The starting design is a nanobody that sits against a hydrophobin, a small fungal protein, here from Dendrothele bispora.

Target sequence: MFNRLSTLVATIALAMAVAKAQCATGSVAECCDTTIDVTTPADPFVEIILRLLGIPASTATGSVGIDCQPGSDCGDPLCCTTAATVNIPILGGLTPVAAGCVPA

Starting nanobody: QVQLVESGGGLVQAGGSLRLSCAASGSTSRILLMGWYRQAPGKQRELVAAINRYGITEYADSVKGRFTLSRDNAKNTVYLQMNSLKPEDTAVYYCNVLGNRQYWGQGTQVTVSS

Computed backbone of the complex, before any changes:
């Protein structure tokens, strides 16, 4: 009884931790202050961000994040395939952005 | 949630002027950009002008020198002064706010006749 209960509890805890903490392989957790969905055709502003990240607009999916920080301790954590700091003058210069984002 | 109220569109002869306004209300505490896009029939929506919270502006090349975007921060309102209008400026003009997400106005028609 005790060993089976301990095993079940450990399994549940590991599954819960995995669900909270993990992004798919090739994605990283990000918290972004602003999110814009990628549409077809892409919004001109989204297309500029994708070009700065080296992502062809034709292959882009999910959303783009702006003012992003690594991590998942926020209201709407994301899993993003690309994250970088790029220069966007209208946003005040160096801006941490992310792309290929889906809800975590 | 941000709500946008646009006004000022209409019909004008080439060489004339129009002033568009857009007031934002609701959850406006974190607005990064406000501005205007336009879409002519059969064309993709294009950025016309945008202004950030510090008053820095960007304009499409096709409107530089003719259009001026300004912002009243106290009212969360932007104004697009459109001078020396040409028939190719004919489009639906959409107010755009970038906050936590993108928000769009319903659009206002601008028609410039020869």
């Amino acid at each position: 009884m005790f060993n089976r209960l301990s095993t079940l509890v450990a399994t549940i805890a590991l599954a819960m931790a995995v669900a909270k903490a993990q992004c798919a392989t090739g994605s990283v957790a990000e918290c972004c202050d602003t999110t814009i969905d990628v549409t077809t055709p892409a919004d001109p502003f989204v297309e500029i961000i994708l070009r700065l990240l080296g992502i062809p607009a034709s292959t882009a999916t999910g959303s783009v994040g702006i003012d992003c920080q690594p991590g998942s301790d926020c209201g709407d954590p994301l899993c993003c395939t690309t994250a970088a700091t790029v220069n966007i003058p209208i946003l005040g210069g160096l801006t941490p952005v992310a792309a290929g984002c889906v809800p975590a | 949630q941000v709500q946008l109220v646009e006004s000022g569109g209409g019909l004008v002869q080439a060489g004339g002027s129009l002033r568009l306004s857009c007031a934002a209300s609701g959850s406006t505490s974190r607005i990064l950009l406000m501005g205007w896009y336009r879409q002519a029939p059969g064309k993709q929506r294009e950025l016309v002008a945008a202004i950030n919270r510090y008053g820095i502006t960007e304009y499409a090349d096709s409107v530089k020198g003719r259009f001026t975007l300004s912002r009243d921060n106290a009212k969360n309102t932007v104004y697009l002064q459109m001078n020396s209008l040409k028939p190719e400026d004919t489009a639906v003009y959409y107010c755009n706010v970038l906050g936590n997400r993108q928000y769009w106005g319903q659009g206002t028609q601008v028609t410039v006749s020869s």

The structures and binding effects described here may be plausible, but all are computed, not measured. Numbering runs sequentially along each chain and follows no antibody scheme.

The binder's Leu33 (CDR1) and Leu98 (CDR3) cover a hydrophobic patch formed by target Ile36, Phe45, Ile90 and Leu91. CDR2 lies against target Ile90, while CDR3 hydrogen-bonds to the target strand carrying Thr34 and Thr35. Acidic target residues Asp33, Asp43 and Asp67 border the site. This design is the first running best.

The first variant is I56E+N100D+Q102R. In the binder, Ile56 (CDR2) grazes target Ile90, Asn100 pairs backbones with target Thr35, and Gln102 rests on target Ile36 and hydrogen-bonds to Asp43. Predicted affinity is much lower. No reliable pose emerges, so contacts cannot show which replacement is responsible.

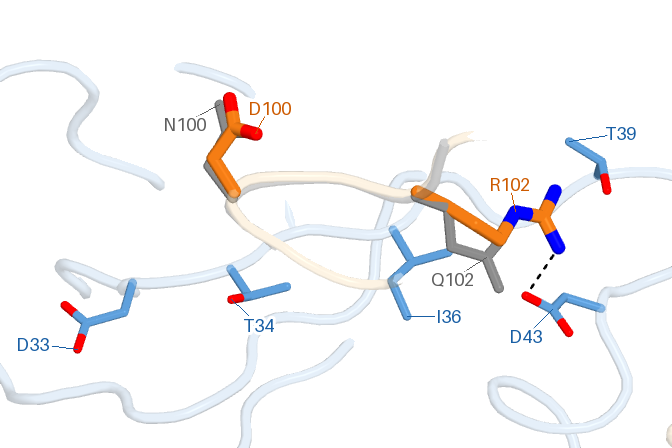
Q102R and N100D near target Thr34, Ile36 and Asp43, with old side chains gray, new ones orange and target residues blue. In every panel, a dashed line is a polar contact in that particular model; the text follows the consensus of the predictions, so the two can differ.

L33N+I56V+L98F changes Ile56 together with Leu33, which lies on target Phe45, Ile90 and Leu91, and Leu98, which meets target Thr34, Ile36 and Phe45. The set is predicted to destabilize the complex greatly, and the binder's placement becomes uncertain. A polar amide and a bulky ring may both fit the patch poorly.

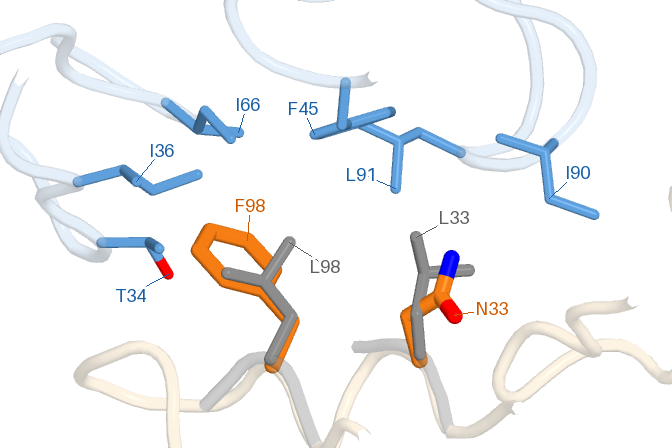
L98F and L33N laid onto the earlier pose, near target Phe45, Ile90 and Leu91.

In L32Q+I56Y, the outgoing Leu32 of CDR1 contacts target Thr34, and Ile56 brushes target Ile90. The predicted effect is strongly negative. Gln32 hydrogen-bonds to target Thr34 and Asp67, while Tyr56 still only brushes Ile90. These contacts do not explain the loss, a reminder that new hydrogen bonds guarantee no gain.

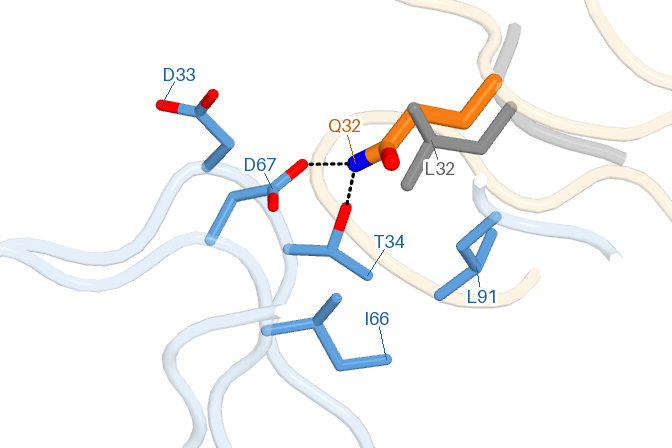
L32Q beside target Asp33, Thr34 and Asp67.

L32K replaces the same leucine, resting on target Thr34, with no other change. Predicted affinity is higher, and this variant becomes the running best. Lys32 forms a salt bridge with target Asp67, so a long, positively charged side chain probably suits this acidic edge better than a hydrocarbon does.

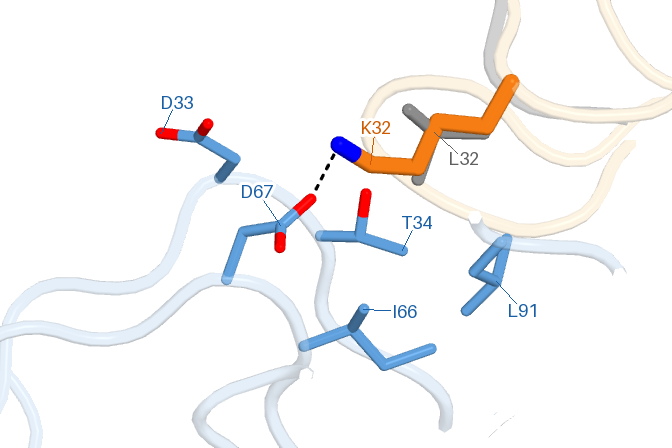
L32K beside target Asp33, Thr34 and Asp67.

G99N+Q102R alters CDR3, where Gly99 bonds through its backbone to target Thr34 and Gln102 engages target Ile36 and Asp43. The pair is predicted to destabilize the complex. Asn99 keeps the backbone bond, Arg102 forms a salt bridge with Asp43 but leaves Ile36, and binder Arg30 trades a hydrogen bond for a salt bridge at target Asp33. The new charge pairs may not repay the lost packing, although Asn99 could also contribute.

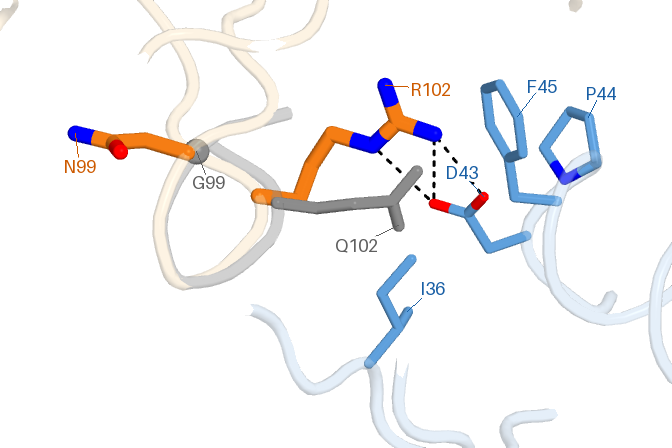
Q102R and G99N with target Ile36, Asp43 and Phe45.

L33G+L98G+Q102R replaces both leucines on target Phe45, along with the glutamine bonded to target Asp43. Predicted affinity is far lower, with no dependable pose. Glycine has no side chain, so the likeliest cause is lost coverage of the hydrophobic patch.

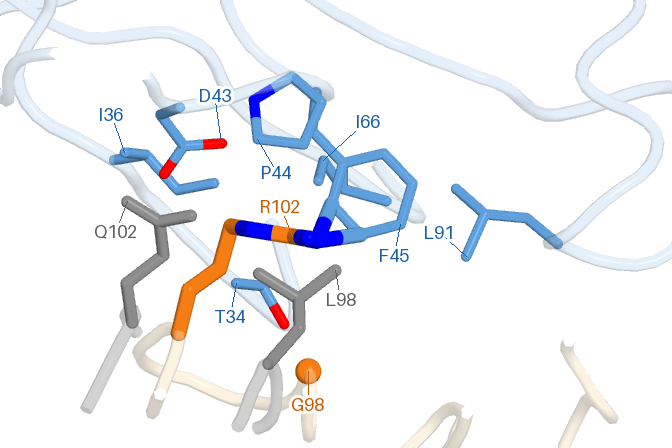
Q102R and L98G with target Ile36, Asp43, Phe45 and Leu91.

L33Y+L98V+G99D changes the same leucines on the patch and the glycine bonded to target Thr34. Here the predicted effect is strongly negative. Tyr33 and Val98 retain only target Phe45, while Asp99 keeps the backbone bond. Binder Arg45 and Trp104 gain contacts with target Pro44 and Asp43, respectively, but these seem not to offset thinner packing at the center and an added acid near an acidic surface.

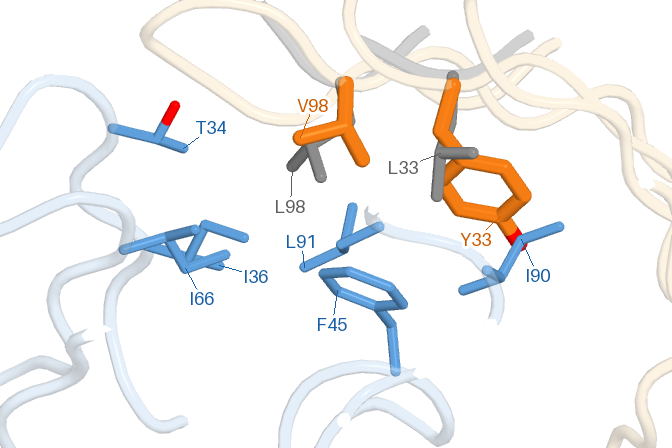
L98V and L33Y with target Ile36, Phe45, Ile90 and Leu91.

In K32L+N100D+Q102E, the outgoing residues form the salt bridge to target Asp67, the backbone pairing with Thr35 and the hydrogen bond to Asp43. The variant is predicted to destabilize the complex severely. Asp100 preserves the pairing, but the salt bridge disappears, Glu102 sits close to the like-charged Asp43, and binder Leu33 slips off target Phe45. A more negative binder plausibly suits this site poorly.

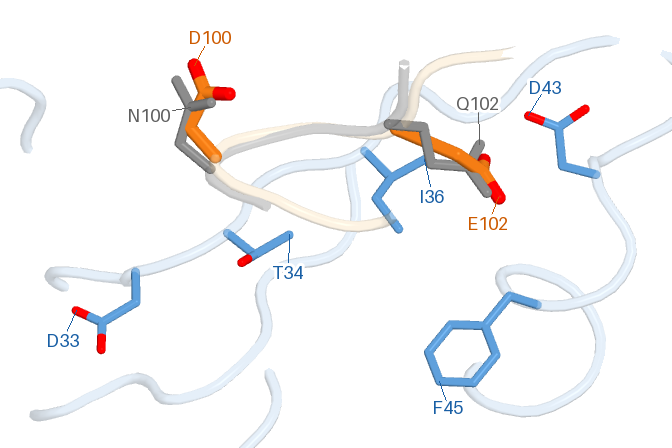
Q102E and N100D with target Asp33, Ile36 and Asp43.

T28V+G99K replaces Thr28 of CDR1, which has no lasting target contact, and Gly99, whose backbone bonds to target Thr34. The predicted effect is positive, and both replacements join Lys32 in the running best. Val28 stays clear of the target, Lys99 keeps the backbone bond, and binder Arg30 loses its bond to the backbone of target Asp33. The contacts do not account for the gain, though longer-range attraction to the acidic surface might.

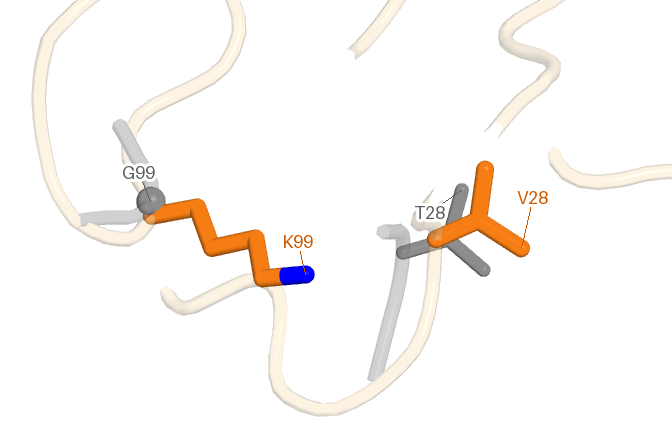
G99K and T28V, with no target residue near enough to be drawn.

L33S puts a small polar residue in place of the leucine on target Phe45, Ile90 and Leu91. Predicted affinity is much lower. Ser33 only skims Phe45 and Ile90, and binder Leu98 loses target Ile36, although binder Ala50 now reaches Ile90. The serine probably leaves the patch underfilled.

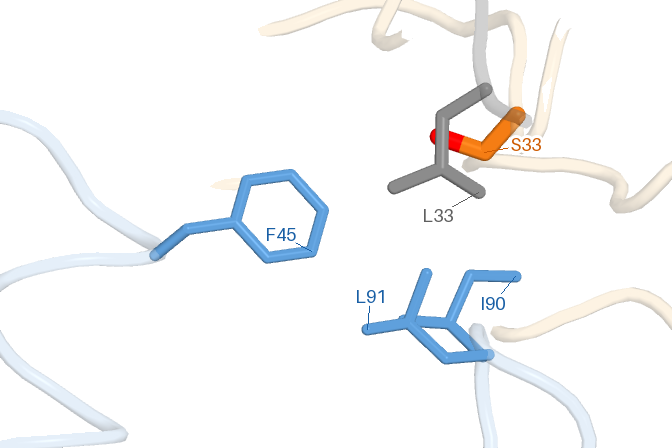
L33S facing target Phe45, Ile90 and Leu91.

L33S+M34R+L98I changes both patch-covering leucines and Met34, a CDR1 residue with no persistent target contact. Predicted affinity is essentially unchanged, so the running best stands. Ser33 now hydrogen-bonds to the backbone of target Ile90, and Ile98 lies against target Phase45's ring and Leu91. Binder Asn52 shifts its hydrogen bond from the backbone of Ile90 to that of Pro89. Ile98 may make the serine tolerable by taking over packing that Leu33 supplied, though Arg34 could play a part.

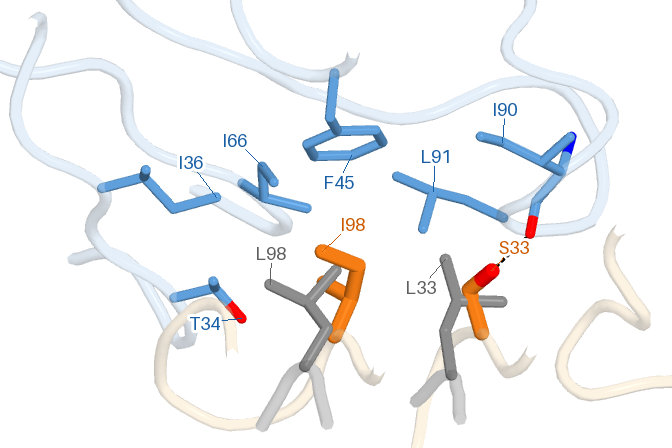
L98I and L33S with target Phe45, Ile90 and Leu91.

N52T replaces the CDR2 asparagine that, in the running best, bonds to the backbone of target Ile90. It is predicted to destabilize the complex greatly. Thr52 merely rests against Ile90, and new contacts from binder Tyr37 to target Asp43 and binder Ile56 to Ile90 do not compensate. Threonine is probably too short to make the amide's hydrogen bond.

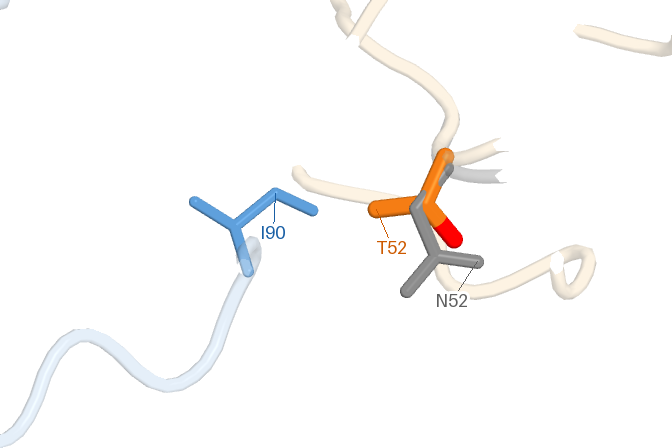
N52T next to target Ile90.

L33H returns to the leucine spanning target Phe45, Ile90 and Leu91. The predicted effect is strongly negative. His33 keeps Phe45 and Ile90 but loses Leu91, suggesting that a flat, polar ring fits this greasy surface less well.

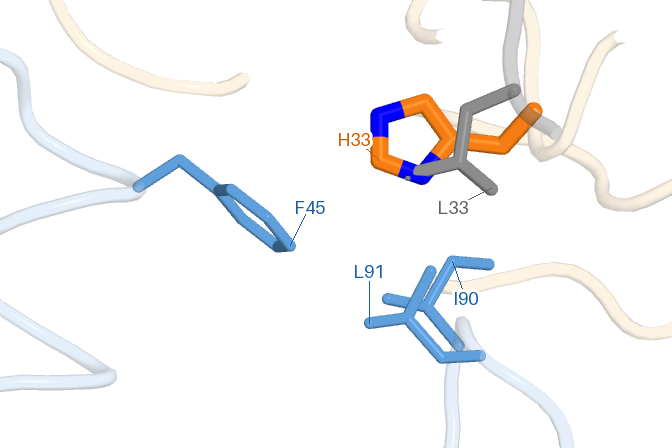
L33H facing target Phe45, Ile90 and Leu91.

L33S+I56G+L98I replaces the two leucines on the patch and the isoleucine grazing target Ile90. The combination is predicted to stabilize the complex and becomes the running best. Ser33 again bonds to the backbone of Ile90, Ile98 covers target Phe45 and Leu91, and Gly56 makes no lasting contact. Binder Lys32, Arg45 and Ala50 gain contacts with target Thr34, Pro44 and Ile90, respectively, while binder Asn52 gives up its bond to Ile90. Since the same Ser33 and Ile98 are neutral in L33S+M34R+L98I, the advantage may come from Gly56, from keeping Met34, or from both.

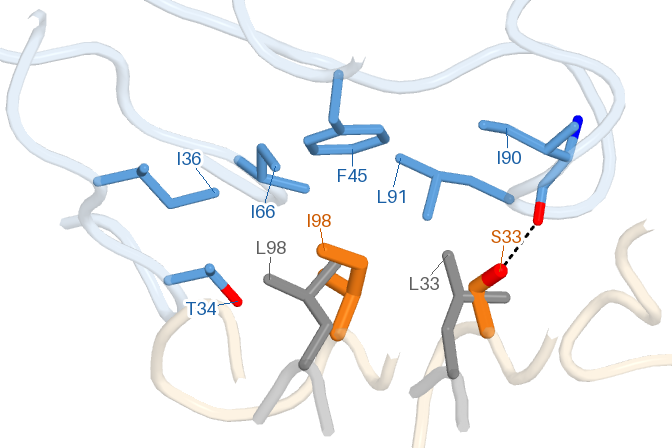
L98I and L33S among target Ile36, Phe45, Ile90 and Leu91.

I98E exchanges the isoleucine on target Phe45 and Leu91 for glutamate. Predicted affinity is far lower, and the binder cannot be placed reliably. Burying a charge against nonpolar side chains is likely to be costly.

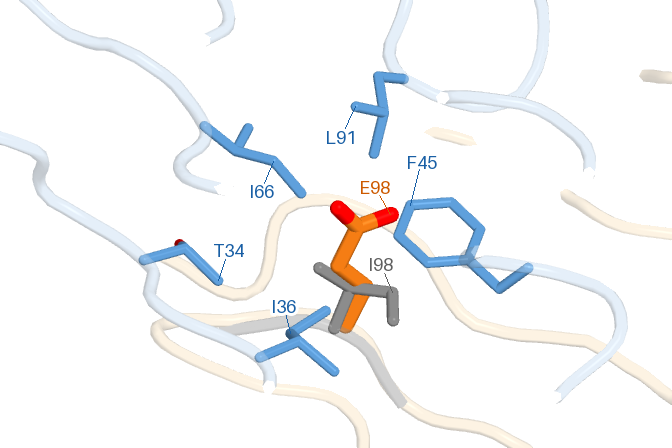
I98E laid onto the earlier pose, near target Ile36, Phe45 and Leu91.

R101N replaces a CDR3 arginine in light contact with target Thr34 and Thr35. The predicted effect is about neutral, and the replacement is not carried forward. Asn101 lightly touches those residues and target Ile36, while binder Trp104 gains contact with target Pro44. Position 101 appears to be peripheral.

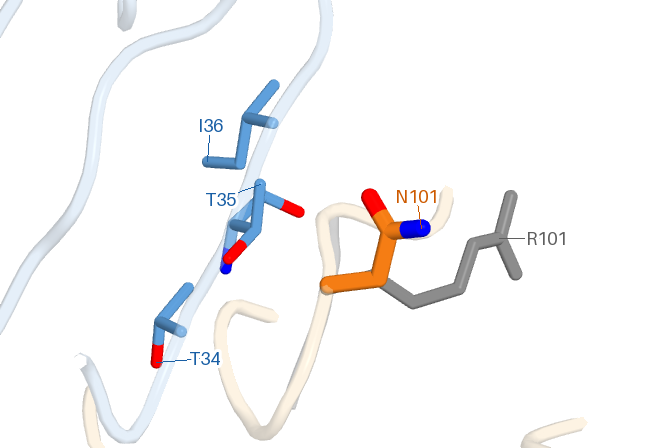
R101N alongside target Thr34, Thr35 and Ile36.

The overall best design carries T28V+L32K+L33S+I56G+L98I+G99K. Its predicted affinity is much higher than the starting design's, and its interface is modelled with confidence.

Final nanobody: QVQLVESGGGLVQAGGSLRLSCAASGSVSRIKSMGWYRQAPGKQRELVAAINRYGGTEYADSVKGRFTLSRDNAKNTVYLQMNSLKPEDTAVYYCNVIKNRQYWGQGTQVTVSS

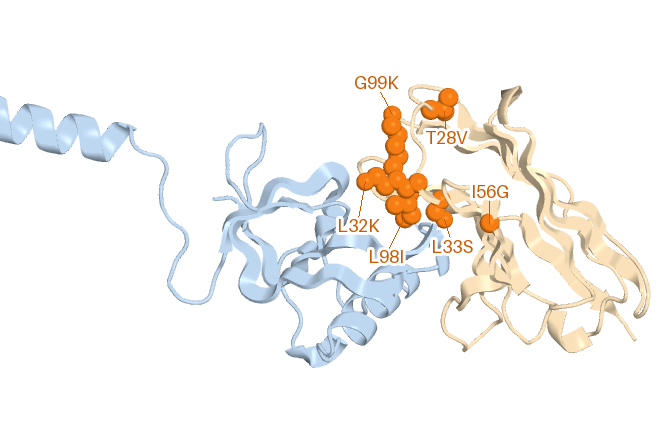
The whole final complex, with the target pale blue, the binder pale orange and side chains that differ from the start as orange spheres.

Against this target, the predictions favor an aliphatic side chain at binder position 98 over target Phe45. Position 33 favors leucine, or a serine that bonds to the backbone of target Ile90 when Ile98 accompanies it. Around that center, they favor Lys32 pairing with target Asp33 and Asp67, Asn52 bonding to the target backbone around Pro89 and Ile90, and Gln102 meeting both target Ile36 and Asp43. The final model also has binder Arg53 paired with Asp67, and the backbone at binder positions 99 and 100 holding target Thr34 and Thr35.

The predictions disfavor glutamate at 98, threonine at 52, serine or histidine alone at 33, and combinations that strip packing from the patch. Every variant that adds an acidic residue fares poorly, yet so does every one carrying Arg102, so positive charge appears to help only where it is well placed.